# Fitting a nanobody to a helical face of dihydroorotate dehydrogenase

The surface this nanobody covers on dihydroorotate dehydrogenase (quinone) is mostly helical, bordered by strands and a loop, and mixes nonpolar side chains with polar and charged ones.

The target sequence, which may be one domain of the protein, is: MEKVKDFYTGYEGEPEIIFYFENFDGQKVQLKAWIGYFDSIMAAIQPTKNGWSGLSYYYHTDTGWFEETPWRIPDLGDALNNLQSVNKTELDQETLTVYQSIFELLHQVQLIDGEVWVEYY

The starting nanobody is: QVQLVESGGALVQPGGSLRLSCAASGFTFDIQAYRWYRQAPGKEREWVATIVVDFGIIAYEDSVKGRFTISRDDARNTVYLQMNSLKPEDTAVYYCAKEDYGIDRPVDRDSWGQGTQVTVSS

A model of the two together, with the target as the first chain:
Amino acid sequence: MEKVKDFYTGYEGEPEIIFYFENFDGQKVQLKAWIGYFDSIMAAIQPTKNGWSGLSYYYHTDTGWFEETPWRIPDLGDALNNLQSVNKTELDQETLTVYQSIFELLHQVQLIDGEVWVEYY
Amino acid sequence: QVQLVESGGALVQPGGSLRLSCAASGFTFDIQAYRWYRQAPGKEREWVATIVVDFGIIAYEDSVKGRFTISRDDARNTVYLQMNSLKPEDTAVYYCAKEDYGIDRPVDRDSWGQGTQVTVSS
Repeated sequence: MEKVKDFYTGYEGEPEIIFYFENFDGQKVQLKAWIGYFDSIMAAIQPTKNGWSGLSYYYHTDTGWFEETPWRIPDLGDALNNLQSVNKTELDQETLTVYQSIFELLHQVQLIDGEVWVEYY
Repeated sequence: QVQLVESGGALVQPGGSLRLSCAASGFTFDIQAYRWYRQAPGKEREWVATIVVDFGIIAYEDSVKGRFTISRDDARNTVYLQMNSLKPEDTAVYYCAKEDYGIDRPVDRDSWGQGTQVTVSS
């Protein structure tokens, strides 16, 4: 059964970021978001003393999904560690819901040793 | 407080079928995933299958793929494990577990119920 989490409707004309996993039966599990939510999430993460890591690395270096779409997240563990460092006090309730959904998708796919892909439009 | 109760274990012949149930009681809106584990005598507990509530992600351990099917009945707050083509190697106590997700960290649950015994006699 397909599952789509939609955080983009209402923002048509603005950039969209999509996270997806292809289920065992070939159906896509998708999370679609207005890029503004993702920008806010990324802004709530501070770099480590060694620089940017996880999704923040690709976001701040304009690589990854900015260069190629769809783009596979190469290390879900690194991405999840990066997302865990979000300062949740900087997120409004709508953005917090989007953050939680992104984290959940990546975590559940990691637990089954799957792959998450990113599309950016 | 959520409680999970496993049932449906039995003695069956090789090639037989069983359906295990994992009934949730209490307030269940914060359960993110259900997982089946099993533990054979003298062996470590091993993961069998996972179903993600929100995303419909389903995954199986390699040795049960094609034989076992995990499913969920939302109206009954129950998760099932349909086990077909059973083998003596499937003999184990089967446990159901839940995974709750907190904002700050993945939840790691270490409480196990009594489980349900599946015995496949050769």

All structures and binding outcomes here come from computation, and none has been measured. Numbering runs sequentially along each chain and follows no antibody scheme.

At the start, the nanobody's CDR2 loop spans the target's strands and the helix carrying Gln108, while CDR3 reaches from that helix to target Lys88. Each variant makes a few swaps in the current lead, the best nanobody so far.

## CDR2 and its neighboring loops

What happens when p.Arg35Ile in CDR1 accompanies p.Phe55Tyr in CDR2? The variant ranks worse than the starting design, which stays the lead. Binder Arg35 only grazes target Leu111, while binder Phe55 lies against target Lys5, Val29, Ser101, Glu104 and Leu105. The swaps remove a charge and add a hydroxyl, but the variant cannot be placed reliably on the target, so contacts cannot explain the loss.

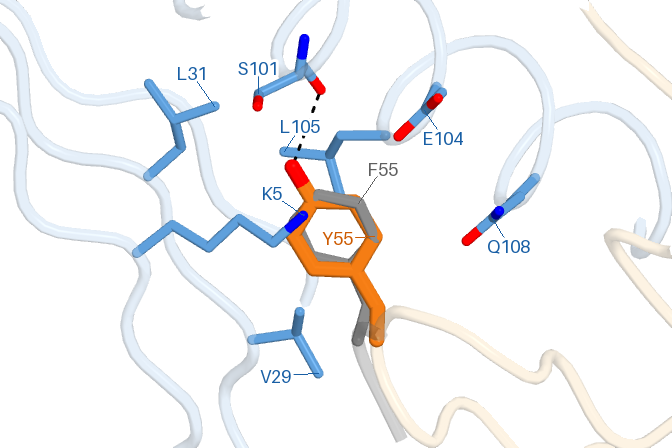
The p.Phe55Tyr swap, with the old side chain gray, the new one orange and target residues, including Val29 and Leu105, blue. Dashes in these pictures mark polar contacts in a single prediction; the text counts only contacts that most of the models share.

How does the design fare with p.Phe55Lys in CDR2 and p.Ile103Phe in CDR3? Predicted binding is reduced, and neither swap is kept. Lysine replaces the ring beside target Val29 and Leu105 with a flexible, charged chain. Phenylalanine adds bulk where binder Ile103 fits against target Lys88, Leu96 and Gln100. Either could spoil the fit, though no dependable structure emerges.

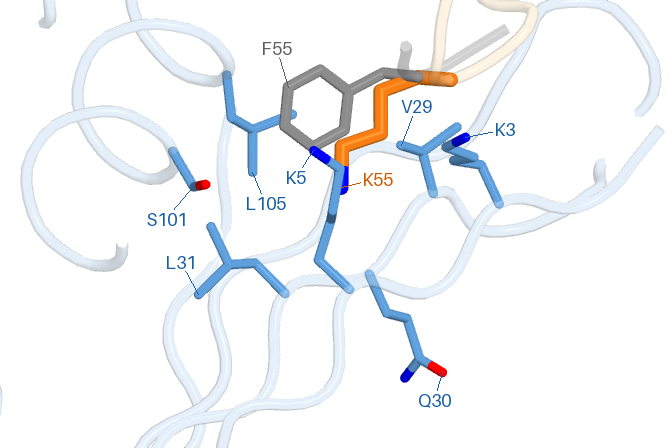
The p.Phe55Lys swap, laid onto the earlier design's pose, near target Lys5, Val29 and Leu105.

What about p.Gln32Ile in CDR1 with p.Glu99Ala and p.Pro106Gly in CDR3? The modelled interaction gets weaker, so the starting design stands. In it, binder Gln32 has no lasting contact, Glu99 skims the target, and Pro106 rests on target Phe103 and His107. Glycine removes that ring and may loosen the loop, but the new pose is too uncertain to confirm this.

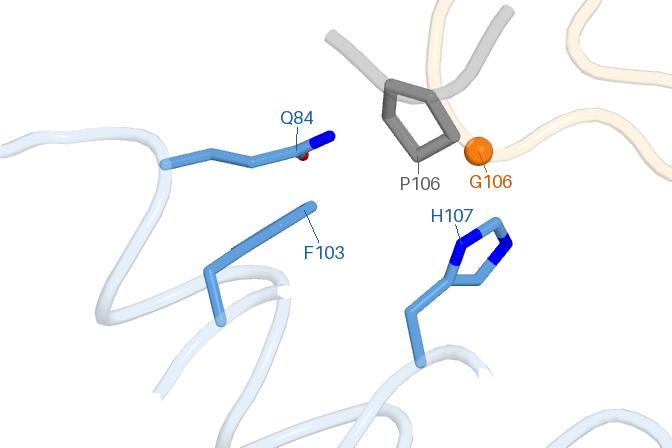
The p.Pro106Gly swap beside target Gln84, Phe103 and His107.

What follows from changing CDR2 alone, with p.Phe55Tyr, p.Ile57Leu and p.Ile58Thr? This variant is predicted to bind more tightly and becomes the current lead. The pose shifts, and binder Tyr55 meets target Lys3, Phe21, Val29, Leu105 and Gln108, with a backbone hydrogen bond to the last. Binder Leu57 keeps isoleucine's contact with target Phe21 and adds Gln108, Val109 and Ile112.

Binder Thr58 gives up its predecessor's contacts with target Asn23 and Phe24, and binder Gly56 and Tyr101 lose hydrogen bonds. Broader nonpolar coverage of the helix plausibly outweighs these losses, though no single swap can take the credit.

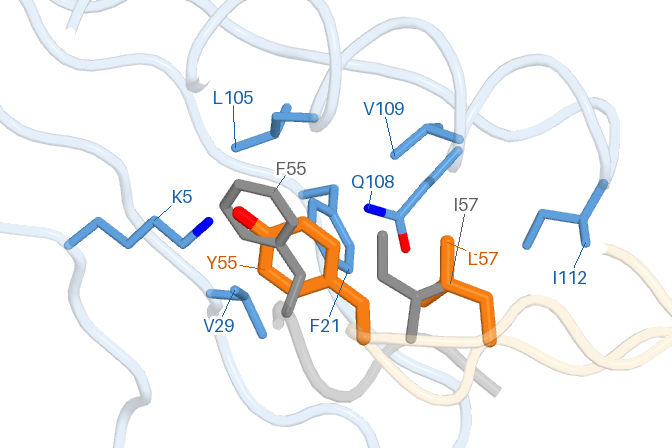
The p.Phe55Tyr and p.Ile57Leu swaps among target Phe21, Leu105, Gln108, Val109 and Ile112.

## Along the helix from Phe103 to Ile112 of the target

How do three conservative swaps, p.Asp30Glu, p.Thr58Ser and p.Tyr101Phe, one per CDR, play out? The variant ranks worse and is dropped. Binder Glu30 escapes the like charge of target Glu104, and binder Ser58 brushes target Phe24 in place of Ile112. Binder Phe101 keeps target His107 but trades Leu111 for Phe103. Despite gains elsewhere, binder Ile31 and Leu57 lose touch with target Gln108, which may contribute to the decline.

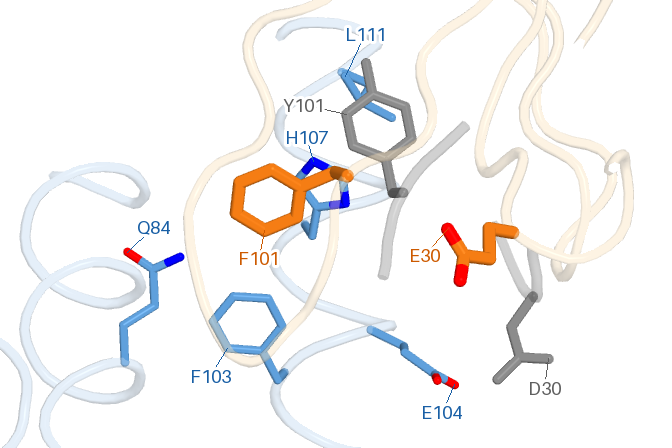
The p.Tyr101Phe and p.Asp30Glu swaps with target Phe103, Glu104, His107 and Leu111.

What do p.Ala33Pro in CDR1, p.Asp54Gly in CDR2 and p.Arg105Thr in CDR3 do together? Predicted binding is sharply reduced, and the lead holds. Glycine removes an acid near target Glu104, which should ease repulsion, and binder Arg105 has no stable contact to lose. Proline, replacing an alanine at the edge of target Leu111, might distort the CDR1 backbone. Without a trustworthy pose, that remains a guess.

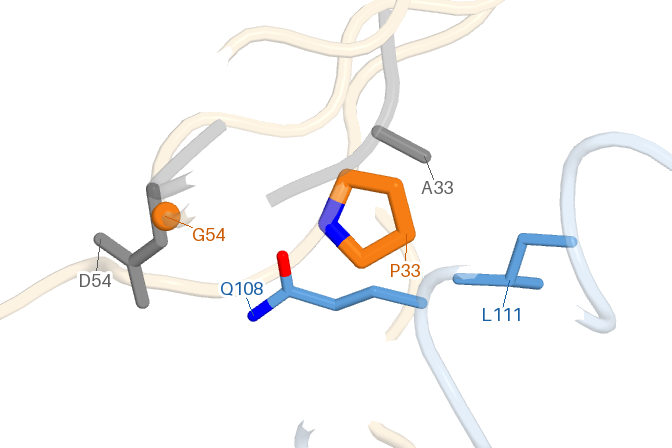
The p.Asp54Gly and p.Ala33Pro swaps near target Gln108 and Leu111.

Where do p.Tyr101His and p.Ile103Met, both in CDR3, take the design? The modelled interaction gets stronger, and both carry forward. Binder His101 touches target His107 and Leu111, as tyrosine does. Binder Met103 retains contact with target Tyr99, Gln100 and Phe103 and adds a backbone hydrogen bond to target Gln84. Unbranched methionine may let the loop settle more comfortably, although its effect is not separated from histidine's.

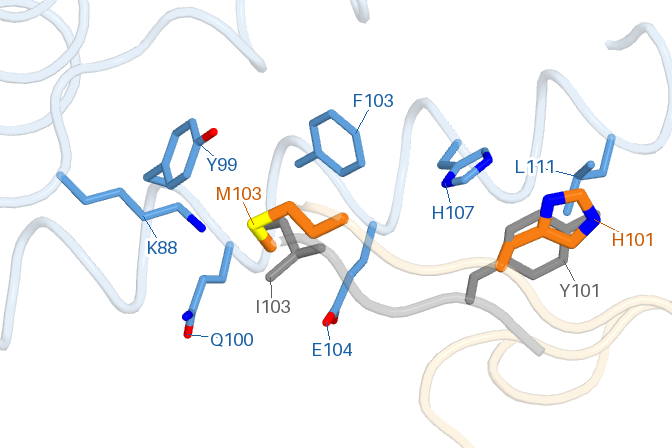
The p.Ile103Met and p.Tyr101His swaps with target Tyr99, Gln100, Phe103, His107 and Leu111.

What comes of p.Val52Trp and p.Leu57Met in CDR2 with p.Asp104Gln in CDR3? The variant is predicted to bind more weakly and is set aside. It adopts a different pose, in which binder residues 52 and 57 leave the patch around target Gln108 for Gln84 and Phe103. Binder residue 104 also loses its salt bridge to target Lys88. Tryptophan may simply be too large for the space valine occupies.

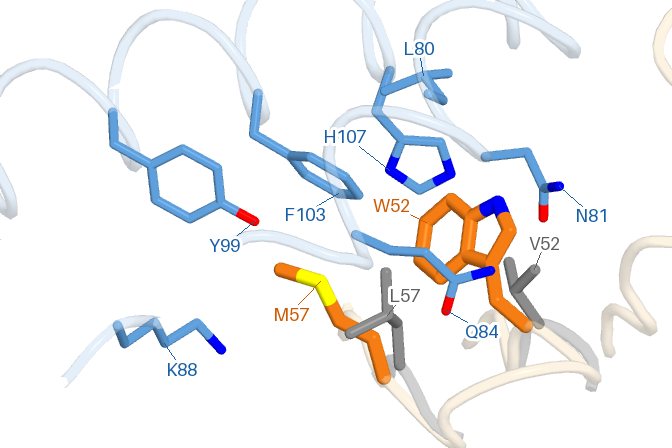
The p.Leu57Met and p.Val52Trp swaps near target Gln84, Phe103 and His107, with the old binder laid onto the new pose.

And if CDR2 takes p.Val52Thr and p.Asp54Gly while CDR3 takes p.Asp104Ser? Predicted binding is improved, giving a new lead with a shifted pose. Threonine is about valine's size, and binder Thr52 still fits against target Gln108 and Leu111 while adding a hydrogen bond to Gln108. Binder Gly54 bonds to that glutamine through the backbone, where aspartate only grazes it. Satisfying this amide may offset the salt bridge to target Lys88 that binder Ser104 gives up. Binder Gln32 and Ala33 also settle against target His107 and Leu111, respectively.

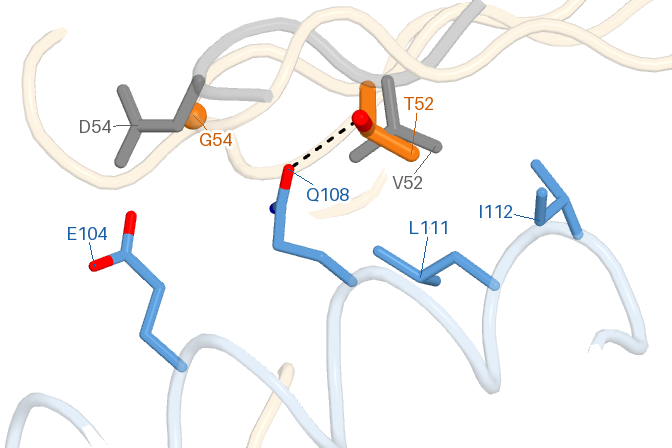
The p.Val52Thr and p.Asp54Gly swaps beside target Glu104, Gln108, Leu111 and Ile112.

How does the current lead respond to p.Gln32His in CDR1 and p.Val53Asn in CDR2? The result ranks worse, so neither swap stays. Binder Asn53 hydrogen-bonds to target Gln108, which valine hardly reaches. However, binder His32 loses glutamine's contact with target His107, and binder Ala33 comes away from target Leu111. Extra hydrogen bonding apparently does not repay the lost CDR1 packing.

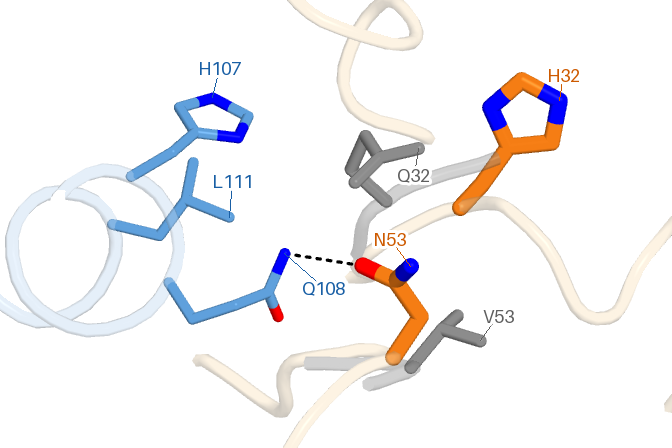
The p.Val53Asn and p.Gln32His swaps with target His107, Gln108 and Leu111.

What if p.Thr52Val, p.Gly54Asp and p.Met103Ile restore three starting residues? The modelled interaction gets much weaker, and the lead is retained. Binder residues 52 and 54 lose their hydrogen bonds to target Gln108, and binder Ile103 keeps target Phe103 but loses Gln84. The CDR1 contacts with target His107 and Leu111 go too. This supports a role for polar partners around Gln108 without isolating it.

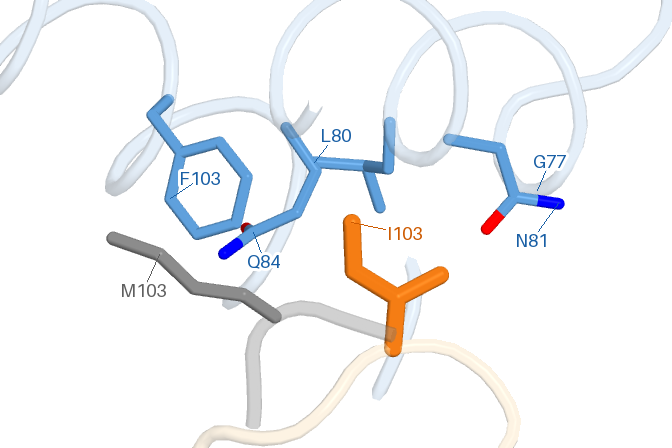
The p.Met103Ile swap near target Leu80, Gln84 and Phe103.

What is the effect of p.Thr28Ser in CDR1, p.Tyr55Asp in CDR2 and p.Met103Ile in CDR3? Predicted binding is reduced, leaving the lead in place. Binder residue 28 makes no regular contact either way, and binder Ile103 exchanges target Gln84 for Leu80. Binder Asp55 keeps the backbone bond to target Gln108 but abandons Phe21, Val29 and Leu105 and brings a negative charge near Glu104. Lost ring packing and repulsion are likely causes, and binder Gly54 also loses its hydrogen bond.

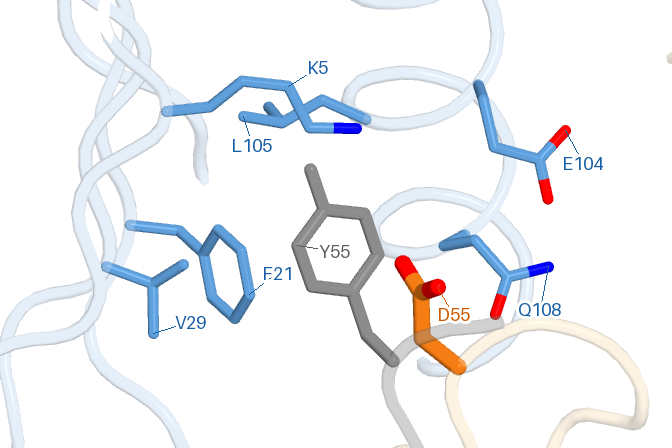
The p.Tyr55Asp swap among target Phe21, Val29, Glu104, Leu105 and Gln108.

## CDR3 and the surface around target Gln84

What do the adjacent CDR3 swaps p.His101Tyr, p.Gly102Asp and p.Met103Ile bring? Predicted binding is essentially unchanged, and the lead stays. Binder His101 has no persistent contact in the lead's pose, whereas Tyr101 reaches target Phe103, and binder Ile103 adds target Leu80 and His107. Against that, binder Asp102 loses glycine's backbone bond to target His107, and binder Ala33 and Thr52 leave target Leu111. Gains and losses seem to cancel.

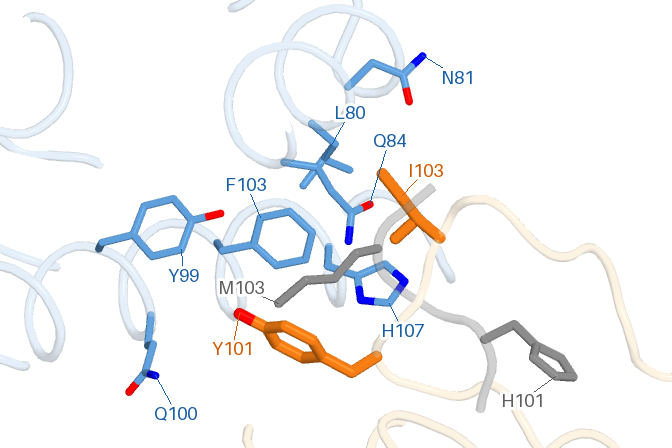
The p.Met103Ile and p.His101Tyr swaps with target Leu80, Gln84, Phe103 and His107.

How does p.His101Tyr fare when paired with p.Phe29Gly in CDR1? The variant ranks better and takes over as the current lead. Binder Tyr101 now lies against target Gln84 and Phe103 and hydrogen-bonds to Gln84, although binder Gly54 loses its bond to target Gln108. A ring with a polar tip suits this mixed surface. Binder residue 29 stays clear of the target, but an effect on loop shape cannot be excluded.

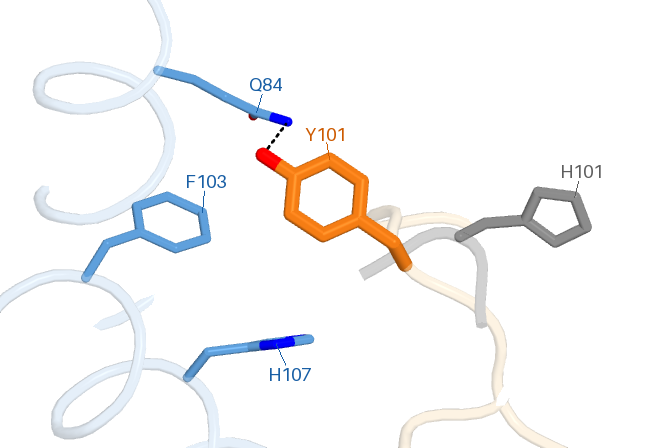
The p.His101Tyr swap beside target Gln84, Phe103 and His107.

What happens with p.Gln32Arg, p.Tyr55Asn and p.Tyr101His, spread across the three CDRs? The variant is predicted to bind far more weakly and is discarded. The swaps alter the binder's partner for target His107, remove the ring covering target Phe21 and Leu105, and replace the tyrosine bonded to target Gln84. No reliable pose is found, so lost aromatic packing is only a plausible explanation.

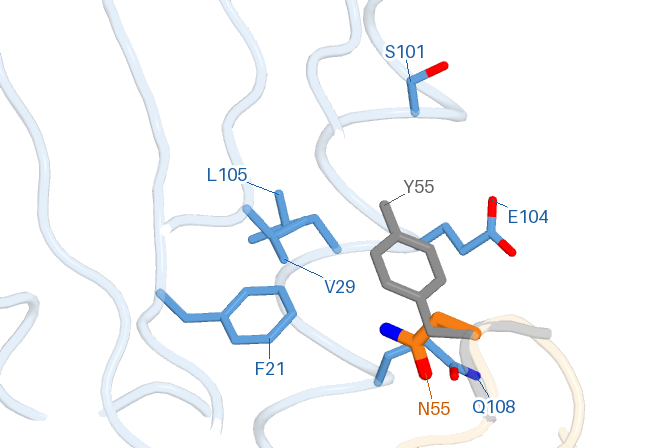
The p.Tyr55Asn swap, laid onto the earlier design's pose, near target Phe21, Leu105 and Gln108.

How do p.Pro106Gly and p.Asp110Val in CDR3 affect the design? It ranks about the same, and neither swap is adopted. Binder Pro106 has no settled contact in this lead, while Gly106 forms a backbone hydrogen bond to target Gln84. Binder residue 110 remains off the interface. New hydrogen bonds, including others to target His107 and Gln108, appear to balance lost packing on target Leu80 and Leu111.

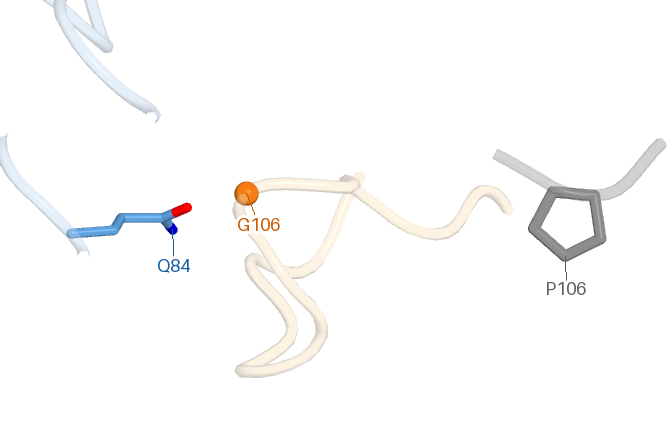
The p.Pro106Gly swap beside target Gln84, with the old binder laid onto the new pose.

## The whole interface

The best design is the lead formed by p.Phe29Gly and p.His101Tyr. It ranks far better than the start, and its interface is predicted with confidence. It carries p.Phe29Gly, p.Val52Thr, p.Asp54Gly, p.Phe55Tyr, p.Ile57Leu, p.Ile58Thr, p.Ile103Met and p.Asp104Ser, with position 101 back at its original tyrosine.

Its sequence is: QVQLVESGGALVQPGGSLRLSCAASGFTGDIQAYRWYRQAPGKEREWVATITVGYGLTAYEDSVKGRFTISRDDARNTVYLQMNSLKPEDTAVYYCAKEDYGMSRPVDRDSWGQGTQVTVSS

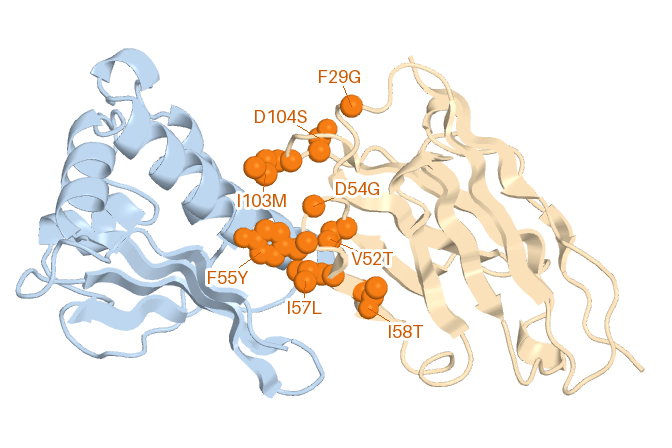
The final complex, with the target pale blue, the binder pale orange and side chains that differ from the start as orange spheres.

The predictions favor a binder that covers the target's nonpolar patches while offering hydrogen bonds to its glutamines. In CDR2, that means an aromatic ring at 55 over target Phe21 and Leu105, leucine at 57 against target Phe21, Val109 and Ile112, and a compact polar residue at 52 bonding to target Gln108. Binder Gln32 rests on target His107, while binder Ala33, Arg35 and Glu99 surround target Leu111. In CDR3, the favored arrangement puts tyrosine at 101 against target Gln84 and Phe103, and a flexible nonpolar chain at 103 against target Leu80 and Gln84, though these preferences depend on pose and accompanying swaps.

The predictions disfavor variants with a charged or small polar residue at binder position 55, great bulk at 52, proline at 33 or a replacement for Gln32, although each was tried only alongside other swaps. They also show no gain when new hydrogen bonds come at the cost of packing on target Leu111.